The starting design is a 116-residue nanobody modelled against a DUF503 domain-containing protein from Bacillota, where it sits across an acidic helix and a neighbouring strand. All structures and binding effects here are computed, and none is measured.

Target sequence: MIVGTAKIYLYANWVHSLKEKRMVIKSIIGKAKHRFNISIAEIENQDYHQSIVIGIACVSNSTRMANTVIQNVIEFIEENTEAVVEKVETEIL

Starting nanobody: EVQLVESGGGLVQAGGSLRLSCAASGSISGLLSMGWYRQAPGKQRVVVASISNSGSTRYSNSVKGRFTISRDNAKNTVYLQMNSLKPEDTAVYYCWLLLTNSPKYWGQGTQVTVSS

Predicted starting complex, target first:
Amino acid sequence: MIVGTAKIYLYANWVHSLKEKRMVIKSIIGKAKHRFNISIAEIENQDYHQSIVIGIACVSNSTRMANTVIQNVIEFIEENTEAVVEKVETEIL
Amino acid sequence: EVQLVESGGGLVQAGGSLRLSCAASGSISGLLSMGWYRQAPGKQRVVVASISNSGSTRYSNSVKGRFTISRDNAKNTVYLQMNSLKPEDTAVYYCWLLLTNSPKYWGQGTQVTVSS
């Protein structure tokens, strides 16, 4: 069993409250869940307004396919939010 | 390590055009996206445009329809064609490069000045 994972670090410079942050996160997660069969959630920096850390995971029988799904999800997120992706960490388990 | 070198900035009259280039050198593995920020005096950096590894492009609303981002994968070079320039486009333009498992890289910046 292969598990593809990624941590996606985003910066939303216009966000000044946790309420605004939750709206940005809900939009990202909702769009990604609609398009891809993945697990996705905010995983770090819950108390910071402008710093967003989203984790994703997918199950596969191939490292190549896991990496492909991860890259497609990252690209989709970049295309579908005004928040800026600052860093991406990936790992295959 | 990756180094980014921007070029193509300068002084241009309103309504004019410039083409920015950003050449990436070094070991490039795990490319996710490349793009451009700009920073006007006394302001925060803002996104201008980006292009993903697959070629999908994204633009800020202020430049949509006037600017075009493109990439030459063989040369690891990203371009920003800037048409119909306005004085509010005056800024230092920084290119950036996002790889997996690395901090984002970005260059020293190139000045673009649009006179009225």
């Amino acid at each position: 069993m292969i598990v593809g994972t990624a941590k996606i670090y985003l910066y939303a410079n216009w966000v000044h409250s946790l309420k605004e942050k939750r709206m940005v996160i809900k939009s990202i997660i909702g769009k990604a869940k609609h398009r891809f069969n993945i697990s996705i959630a905010e995983i770090e920096n819950q108390d910071y307004h402008q710093s967003i850390v989203i984790g994703i995971a997918c199950v596969s029988n191939s490292t190549r396919m896991a990496n492909t799904v991860i890259q497609n999800v990252i690209e989709f997120i970049e295309e579908n939010t005004e928040a800026v992706v600052e860093k991406v960490e990936t790992e295959i388990l | 390590e990756v180094q980014l070198v921007e070029s193509g900035g300068g002084l241009v009259q309103a309504g004019g055009s410039l083409r920015l280039s950003c050449a990436a050198s070094g070991s490039i593995s795990g490319l996710l996206s490349m793009g451009w920020y700009r920073q006007a005096p006394g302001k925060q950096r803002v996104v201008v445009a980006s292009i993903s590894n697959s070629g999908s492009t994204r633009y800020s609303n202020s430049v949509k329809g006037r600017f075009t981002i493109s990439r030459d994968n063989a040369k690891n070079t990203v371009y920003l064609q800037m048409n119909s320039l306005k004085p509010e486009d005056t800024a230092v333009y920084y290119c950036w490069l996002l790889l997996t498992n690395s901090p984002k890289y970005w260059g020293q910046g190139t000045q673009v000045t649009v006179s009225s």

Numbering runs sequentially along each chain, not by an antibody scheme, and residues are the binder's unless marked as the target's. CDR1 and CDR2 face the helix, with serines hydrogen bonding to target Glu75, Glu78 and Glu79, while Arg58 reaches the loop beyond. CDR3 follows the strand from target Val85 to Thr90, and framework Tyr37 rests on target Val84.

Q: Leu31 hydrogen bonds through its backbone to target Gln71, and Leu98 rests on target Val85. Is it true that Leu31Asn with Leu98Arg would leave binding unaffected?

A: No, predicted binding drops sharply. The mutant finds no reliable placement, so any explanation is a guess, but charged arginine may suit the nonpolar valine poorly.

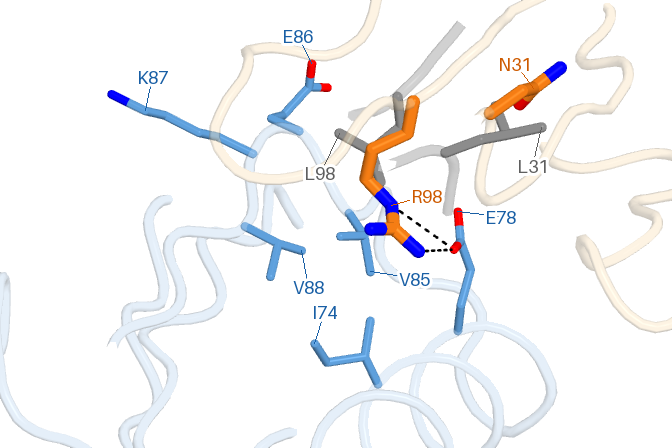
Leu98Arg and Leu31Asn near target Ile74, Val85 and Val88, with old side chains gray, new ones orange and target residues blue. The close-ups each come from a single predicted structure, whose polar contacts are dashed; the text goes by what most predictions agree on, which may be fewer bonds.

Q: Asn53 grazes target Gln71, while Arg58 bonds to the backbone of target Thr81 and forms a salt bridge with target Glu82. Hypothetically, would Asn53Asp with Arg58His make binding worse or better?

A: Worse, by prediction, and the binding geometry is uncertain. Adding an acid while removing a positive charge plausibly works against so acidic a surface.

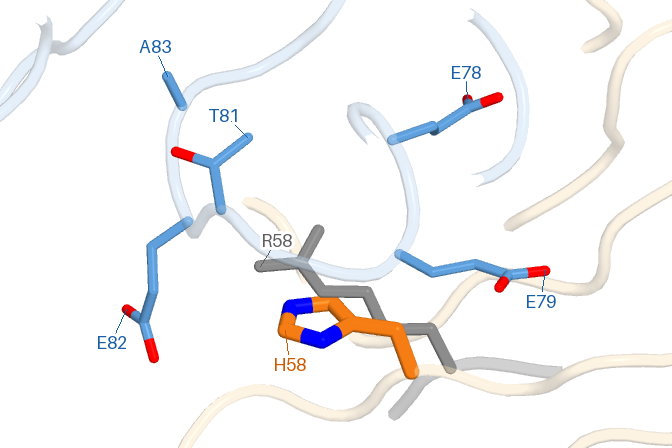
Arg58His beside target Glu78, Glu79, Thr81 and Glu82.

Q: Lys104 hydrogen bonds to the backbone of target Val85 and lies against target Glu86. Does Lys104Ala favour binding or disfavour it?

A: It favours predicted binding, and this mutant becomes the running best. Ala104 still touches target Glu86 and adds a backbone-to-backbone hydrogen bond there, perhaps because a short side chain lets the main chains approach. Gln44 and Arg45 now reach target Asn13 and Ser50 bonds to target Glu78, though Thr100 leaves target Thr90.

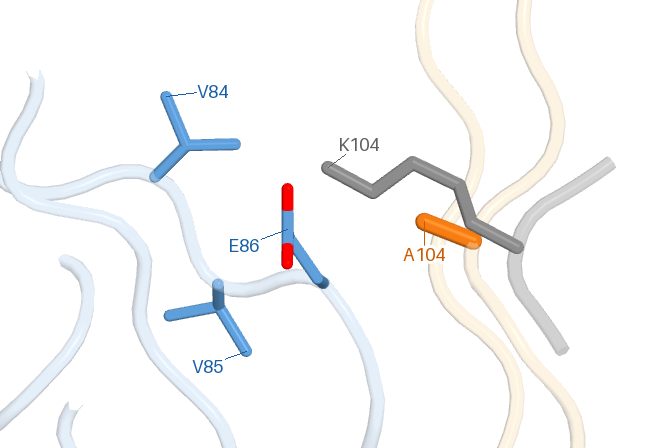
Lys104Ala beside target Val84, Val85 and Glu86.

Q: Ser52 lies against target Glu75, and Ser102 skims target Glu86, Lys87 and Val88. Is Ser52Met with Ser102Val an upgrade over the running best?

A: Yes, it is a large predicted upgrade, and both swaps are kept. Met52 spans target Glu75, Glu78 and Glu79, probably covering their nonpolar stems, while Val102 stays peripheral. Ser33, Ser54 and Trp96 gain contacts, and Arg58 loses a salt bridge to target Glu78. This mutant cannot divide the credit between the swaps.

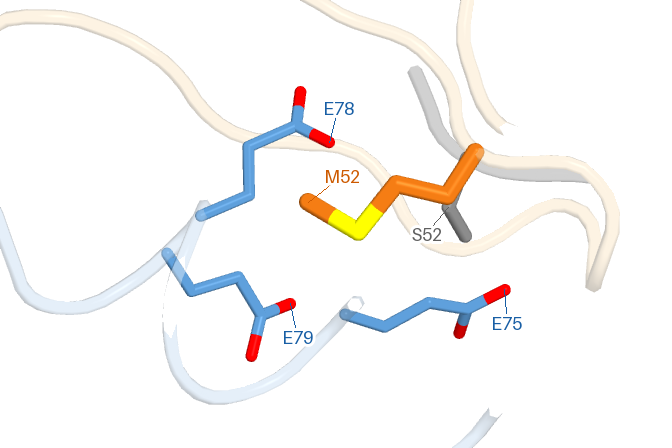
Ser52Met beside target Glu75, Glu78 and Glu79.

Q: Leu32 touches target Val88, and Ser54 hydrogen bonds to target Glu75 through both backbone and side chain. Is it true that Leu32Tyr with Ser54Val would leave binding unaffected?

A: No, modelled binding falls steeply. Tyr32 meets target Gln71, Ile74 and Val88, but Val54 merely leans on target Glu75, and Trp96 loses its bond to the backbone of target Val85. Lost hydrogen bonds or tyrosine's bulk could be responsible.

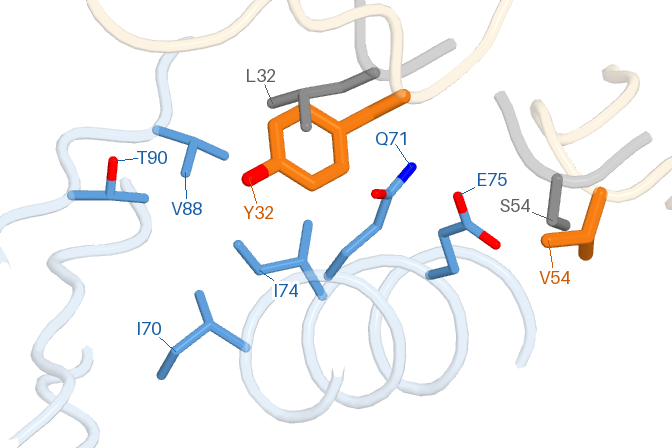
Leu32Tyr and Ser54Val near target Gln71, Ile74, Glu75 and Val88.

Q: With Leu32 resting on target Val88, would Leu32Ile alone make binding worse or better?

A: Neither, as computed, so leucine stays. Isoleucine reaches target Ile74 as well, while Trp96 loses its bond to target Val85. These similarly sized nonpolar residues seem to serve equally.

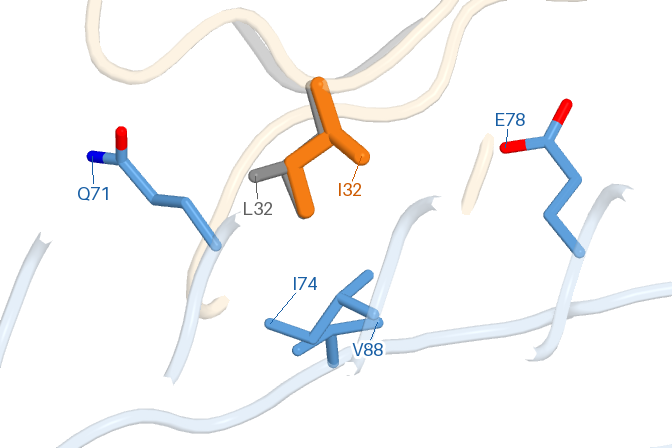
Leu32Ile beside target Ile74 and Val88.

Q: Asn53 brushes target Glu75, and Ser56 hydrogen bonds to target Glu79. Does Asn53Glu with Ser56Pro favour binding or disfavour it?

A: It strongly disfavours predicted binding. Neither new residue holds a lasting contact, and Gln44 loses its bond to the backbone of target Asn13. The acidic helix may repel glutamate, while proline removes a hydroxyl and could distort the loop.

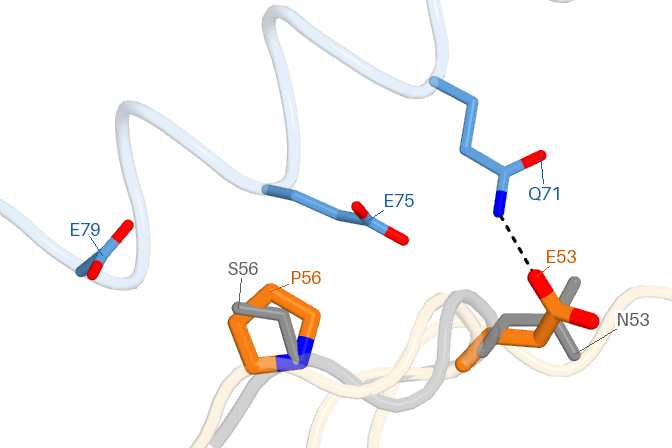
Ser56Pro and Asn53Glu near target Gln71, Glu75 and Glu79.

Q: Ser50 hydrogen bonds to target Glu78, while Trp96 touches target Glu78 and Val85 and bonds to the latter's backbone. Is Ser50Leu with Trp96Phe an upgrade over the running best?

A: Yes, it is a computed upgrade, and both swaps carry forward. Leu50 lies against target Glu78 and Phe96 against target Val84. Leu32 gains target Ile74 and Arg58 a salt bridge to target Glu82, though Leu98 leaves target Val88. A better nonpolar fit from the pair may outweigh the lost hydrogen bonds.

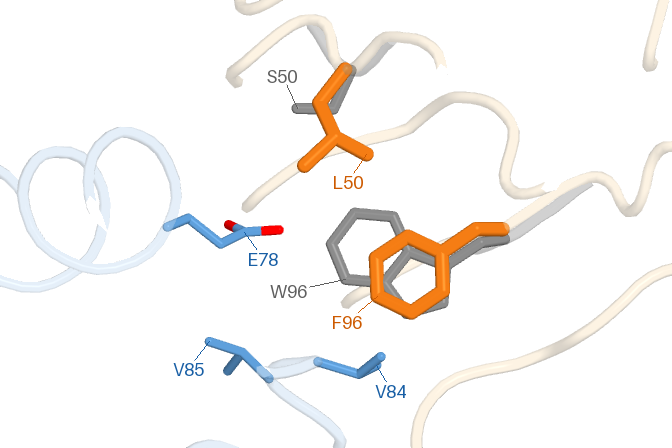
Trp96Phe and Ser50Leu beside target Glu78, Val84 and Val85.

Q: Leu32 now touches target Ile74 and Val88, and Ala104 both touches target Glu86 and pairs with its backbone. Is it true that Leu32Ile with Ala104Gly would leave binding unaffected?

A: Yes, predicted binding is essentially unaffected, and neither swap is kept. Ile32 has the same partners. Gly104 loses the side-chain contact and Phe96 leaves target Val84, but the backbone bond survives, suggesting that it matters more than alanine's methyl group.

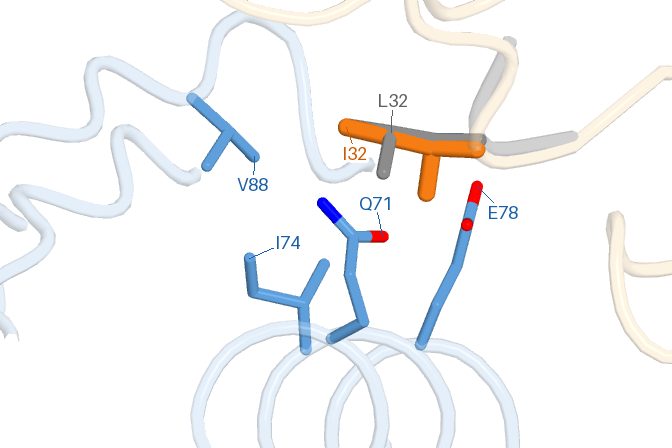
Leu32Ile among target Gln71, Ile74, Glu78 and Val88.

Q: Arg58 bonds to the backbones of target Glu78 and Thr81, lies along target Glu79 and pairs with target Glu82. Hypothetically, would Arg58Glu make binding worse or better?

A: Worse, in the model. Only the contact with target Glu79 remains, probably because glutamate cannot donate those hydrogen bonds and brings negative charge among acids.

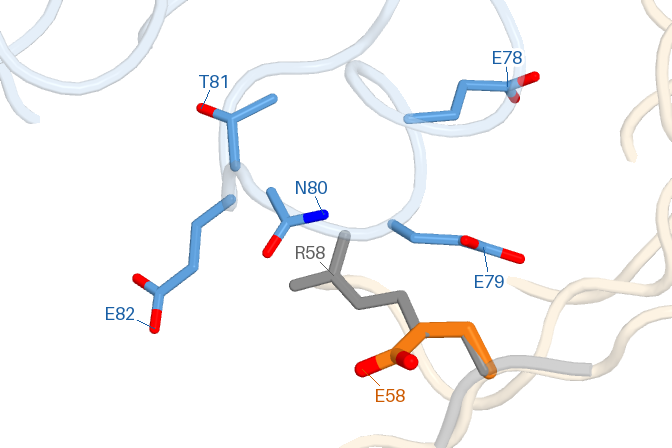
Arg58Glu beside target Glu78, Glu79, Thr81 and Glu82.

Q: Met52 covers target Glu75, Glu78 and Glu79, and Arg58 engages the target's helix end and Glu82. Does Met52Ser with Arg58Lys favour binding or disfavour it?

A: It disfavours computed binding. Ser52 reaches only target Glu75, hydrogen bonding to it, while Ser54 loses its backbone bond there. Lys58 keeps arginine's contacts except the salt bridge. From this mutant alone, either swap could explain the decline.

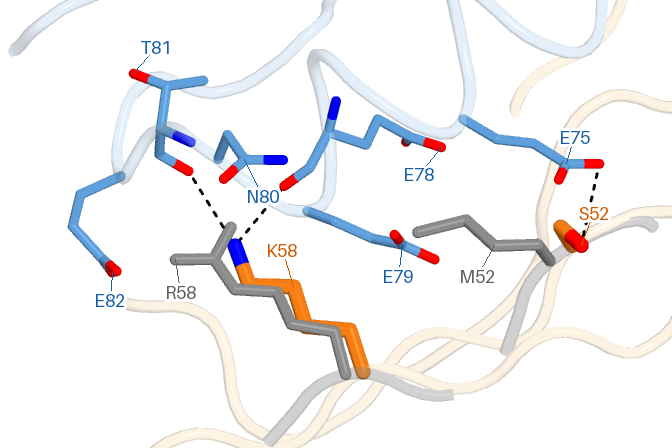
Arg58Lys and Met52Ser near target Glu75, Glu78, Glu79 and Glu82.

Q: Arg58 bonds to the target's backbone and Glu82, whereas Val102 only skims target Glu86 and Lys87. Is Arg58Tyr with Val102Ala an upgrade over the running best?

A: No, it is a predicted downgrade. Tyr58 just rests on target Glu79, and Ala102 remains peripheral. Losing arginine's polar contacts is the likelier cause, though the swaps are not separated.

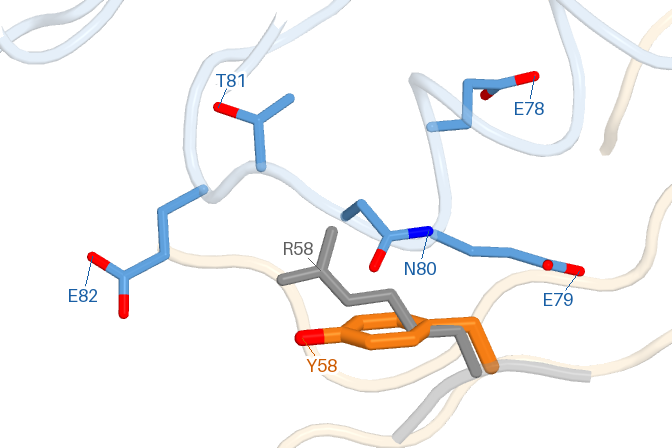
Arg58Tyr beside target Glu78, Glu79, Thr81 and Glu82.

Q: Leu32 sits against target Ile74 and Val88. Is it true that Leu32Val would leave binding unaffected?

A: Yes, modelled binding is essentially unaffected, and leucine stays. The shorter valine only grazes the helix, while Leu98 gains contact with target Lys87. Close packing at position 32 appears dispensable.

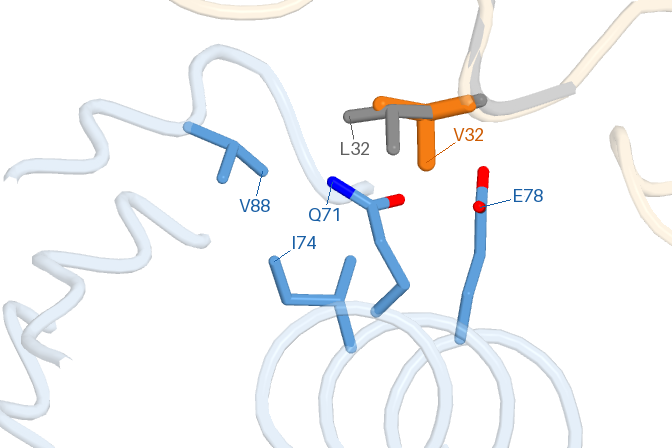
Leu32Val beside target Ile74, Glu78 and Val88.

Q: Arg58 contacts target Glu78, Glu79, Thr81 and Glu82. Would Arg58Lys by itself make binding worse or better?

A: Neither, by prediction, so arginine stays. Lysine loses the salt bridge to target Glu82 but keeps the other contacts, so positive charge and bonds to the target's backbone seem sufficient. This points to Met52Ser as the costly swap in the earlier pair.

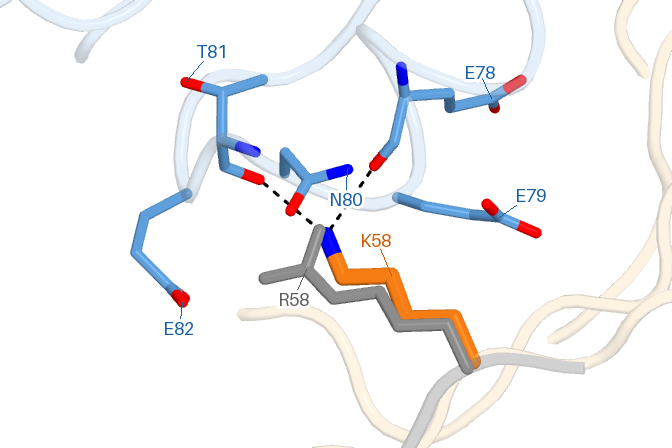
Arg58Lys beside target Glu78, Glu79, Thr81 and Glu82.

Q: Leu98 rests on target Val85. Does Leu98Tyr favour binding or disfavour it?

A: It heavily disfavours predicted binding. No dependable complex emerges to show why, but the large ring may not fit where leucine does.

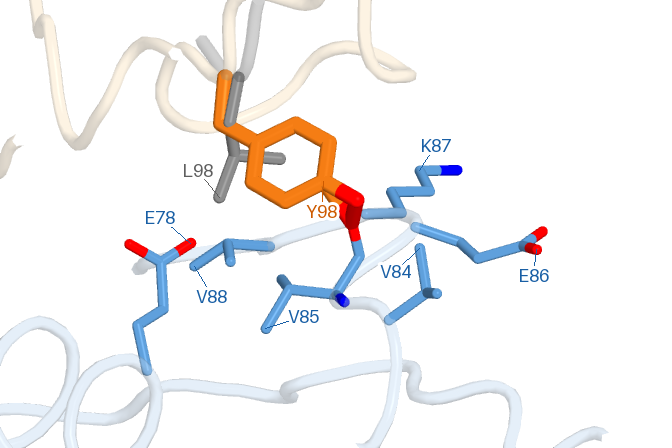
Leu98Tyr near target Glu78 and the target strand from Val84 to Val88.

Q: Ser33 hydrogen bonds to target Glu78, and Ser54 to target Glu75. Is Ser33His with Ser54Gln an upgrade over the running best?

A: No, it is a large computed downgrade. Both side chains still bond to their glutamates, His33 touches target Val85, and Asn101 gains contacts with target Thr90. However, position 54 loses its backbone bond, Tyr37 leaves target Val84, and Gln44 leaves target Asn13. The larger residues may shift the whole nanobody.

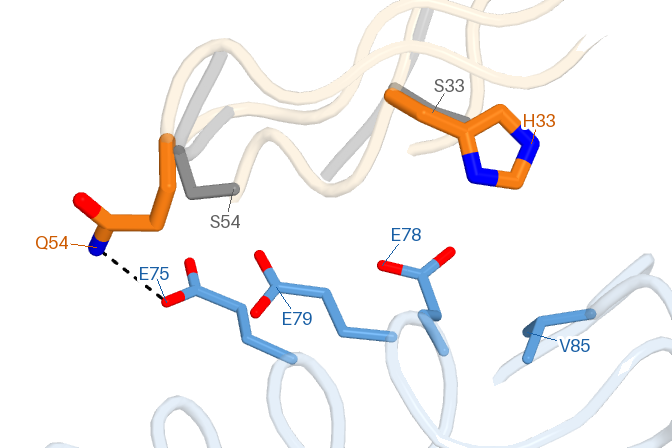
Ser54Gln and Ser33His near target Glu75, Glu78, Glu79 and Val85, with the old binder laid onto the new pose.

The best design overall carries Ser50Leu, Ser52Met, Trp96Phe, Ser102Val and Lys104Ala. It is predicted to bind far better than the start, with a confidently modelled interface.

Final sequence: EVQLVESGGGLVQAGGSLRLSCAASGSISGLLSMGWYRQAPGKQRVVVALIMNSGSTRYSNSVKGRFTISRDNAKNTVYLQMNSLKPEDTAVYYCFLLLTNVPAYWGQGTQVTVSS

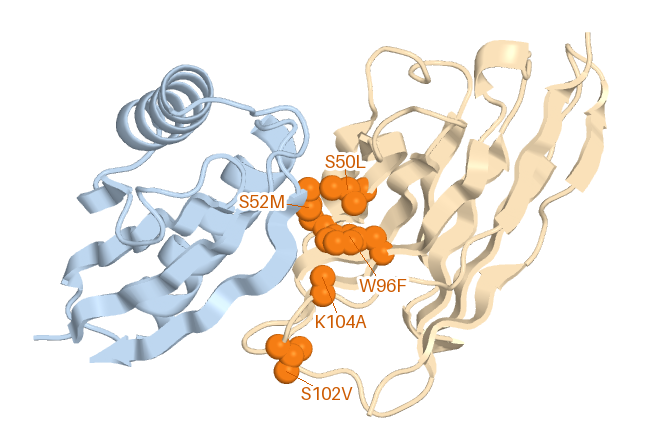
The whole final complex, with the target pale blue, the binder pale orange and the side chains that differ from the start as orange spheres.

Along the target's acidic helix, the predictions favour nonpolar cover from Met52, and possibly Leu50, together with small hydrogen bond donors at 33, 54 and 56. Position 58 does best with arginine or lysine bonding to the target's backbone. Along the strand, they favour backbone pairing through Asn101 and a small residue at 104, with Leu98 on target Val85 and the aromatic Tyr37, Phe96 and Trp106 on target Val84. Framework Gln44 and Arg45 hold target Asn13, and position 32 accepts leucine, isoleucine or valine.

The clearest things to avoid are glutamate at 58 and tyrosine at 98. Paired swaps also cast suspicion on acids at 53, proline at 56, histidine or tyrosine at 58, asparagine at 31, arginine at 98, and larger side chains at 32, 33 and 54.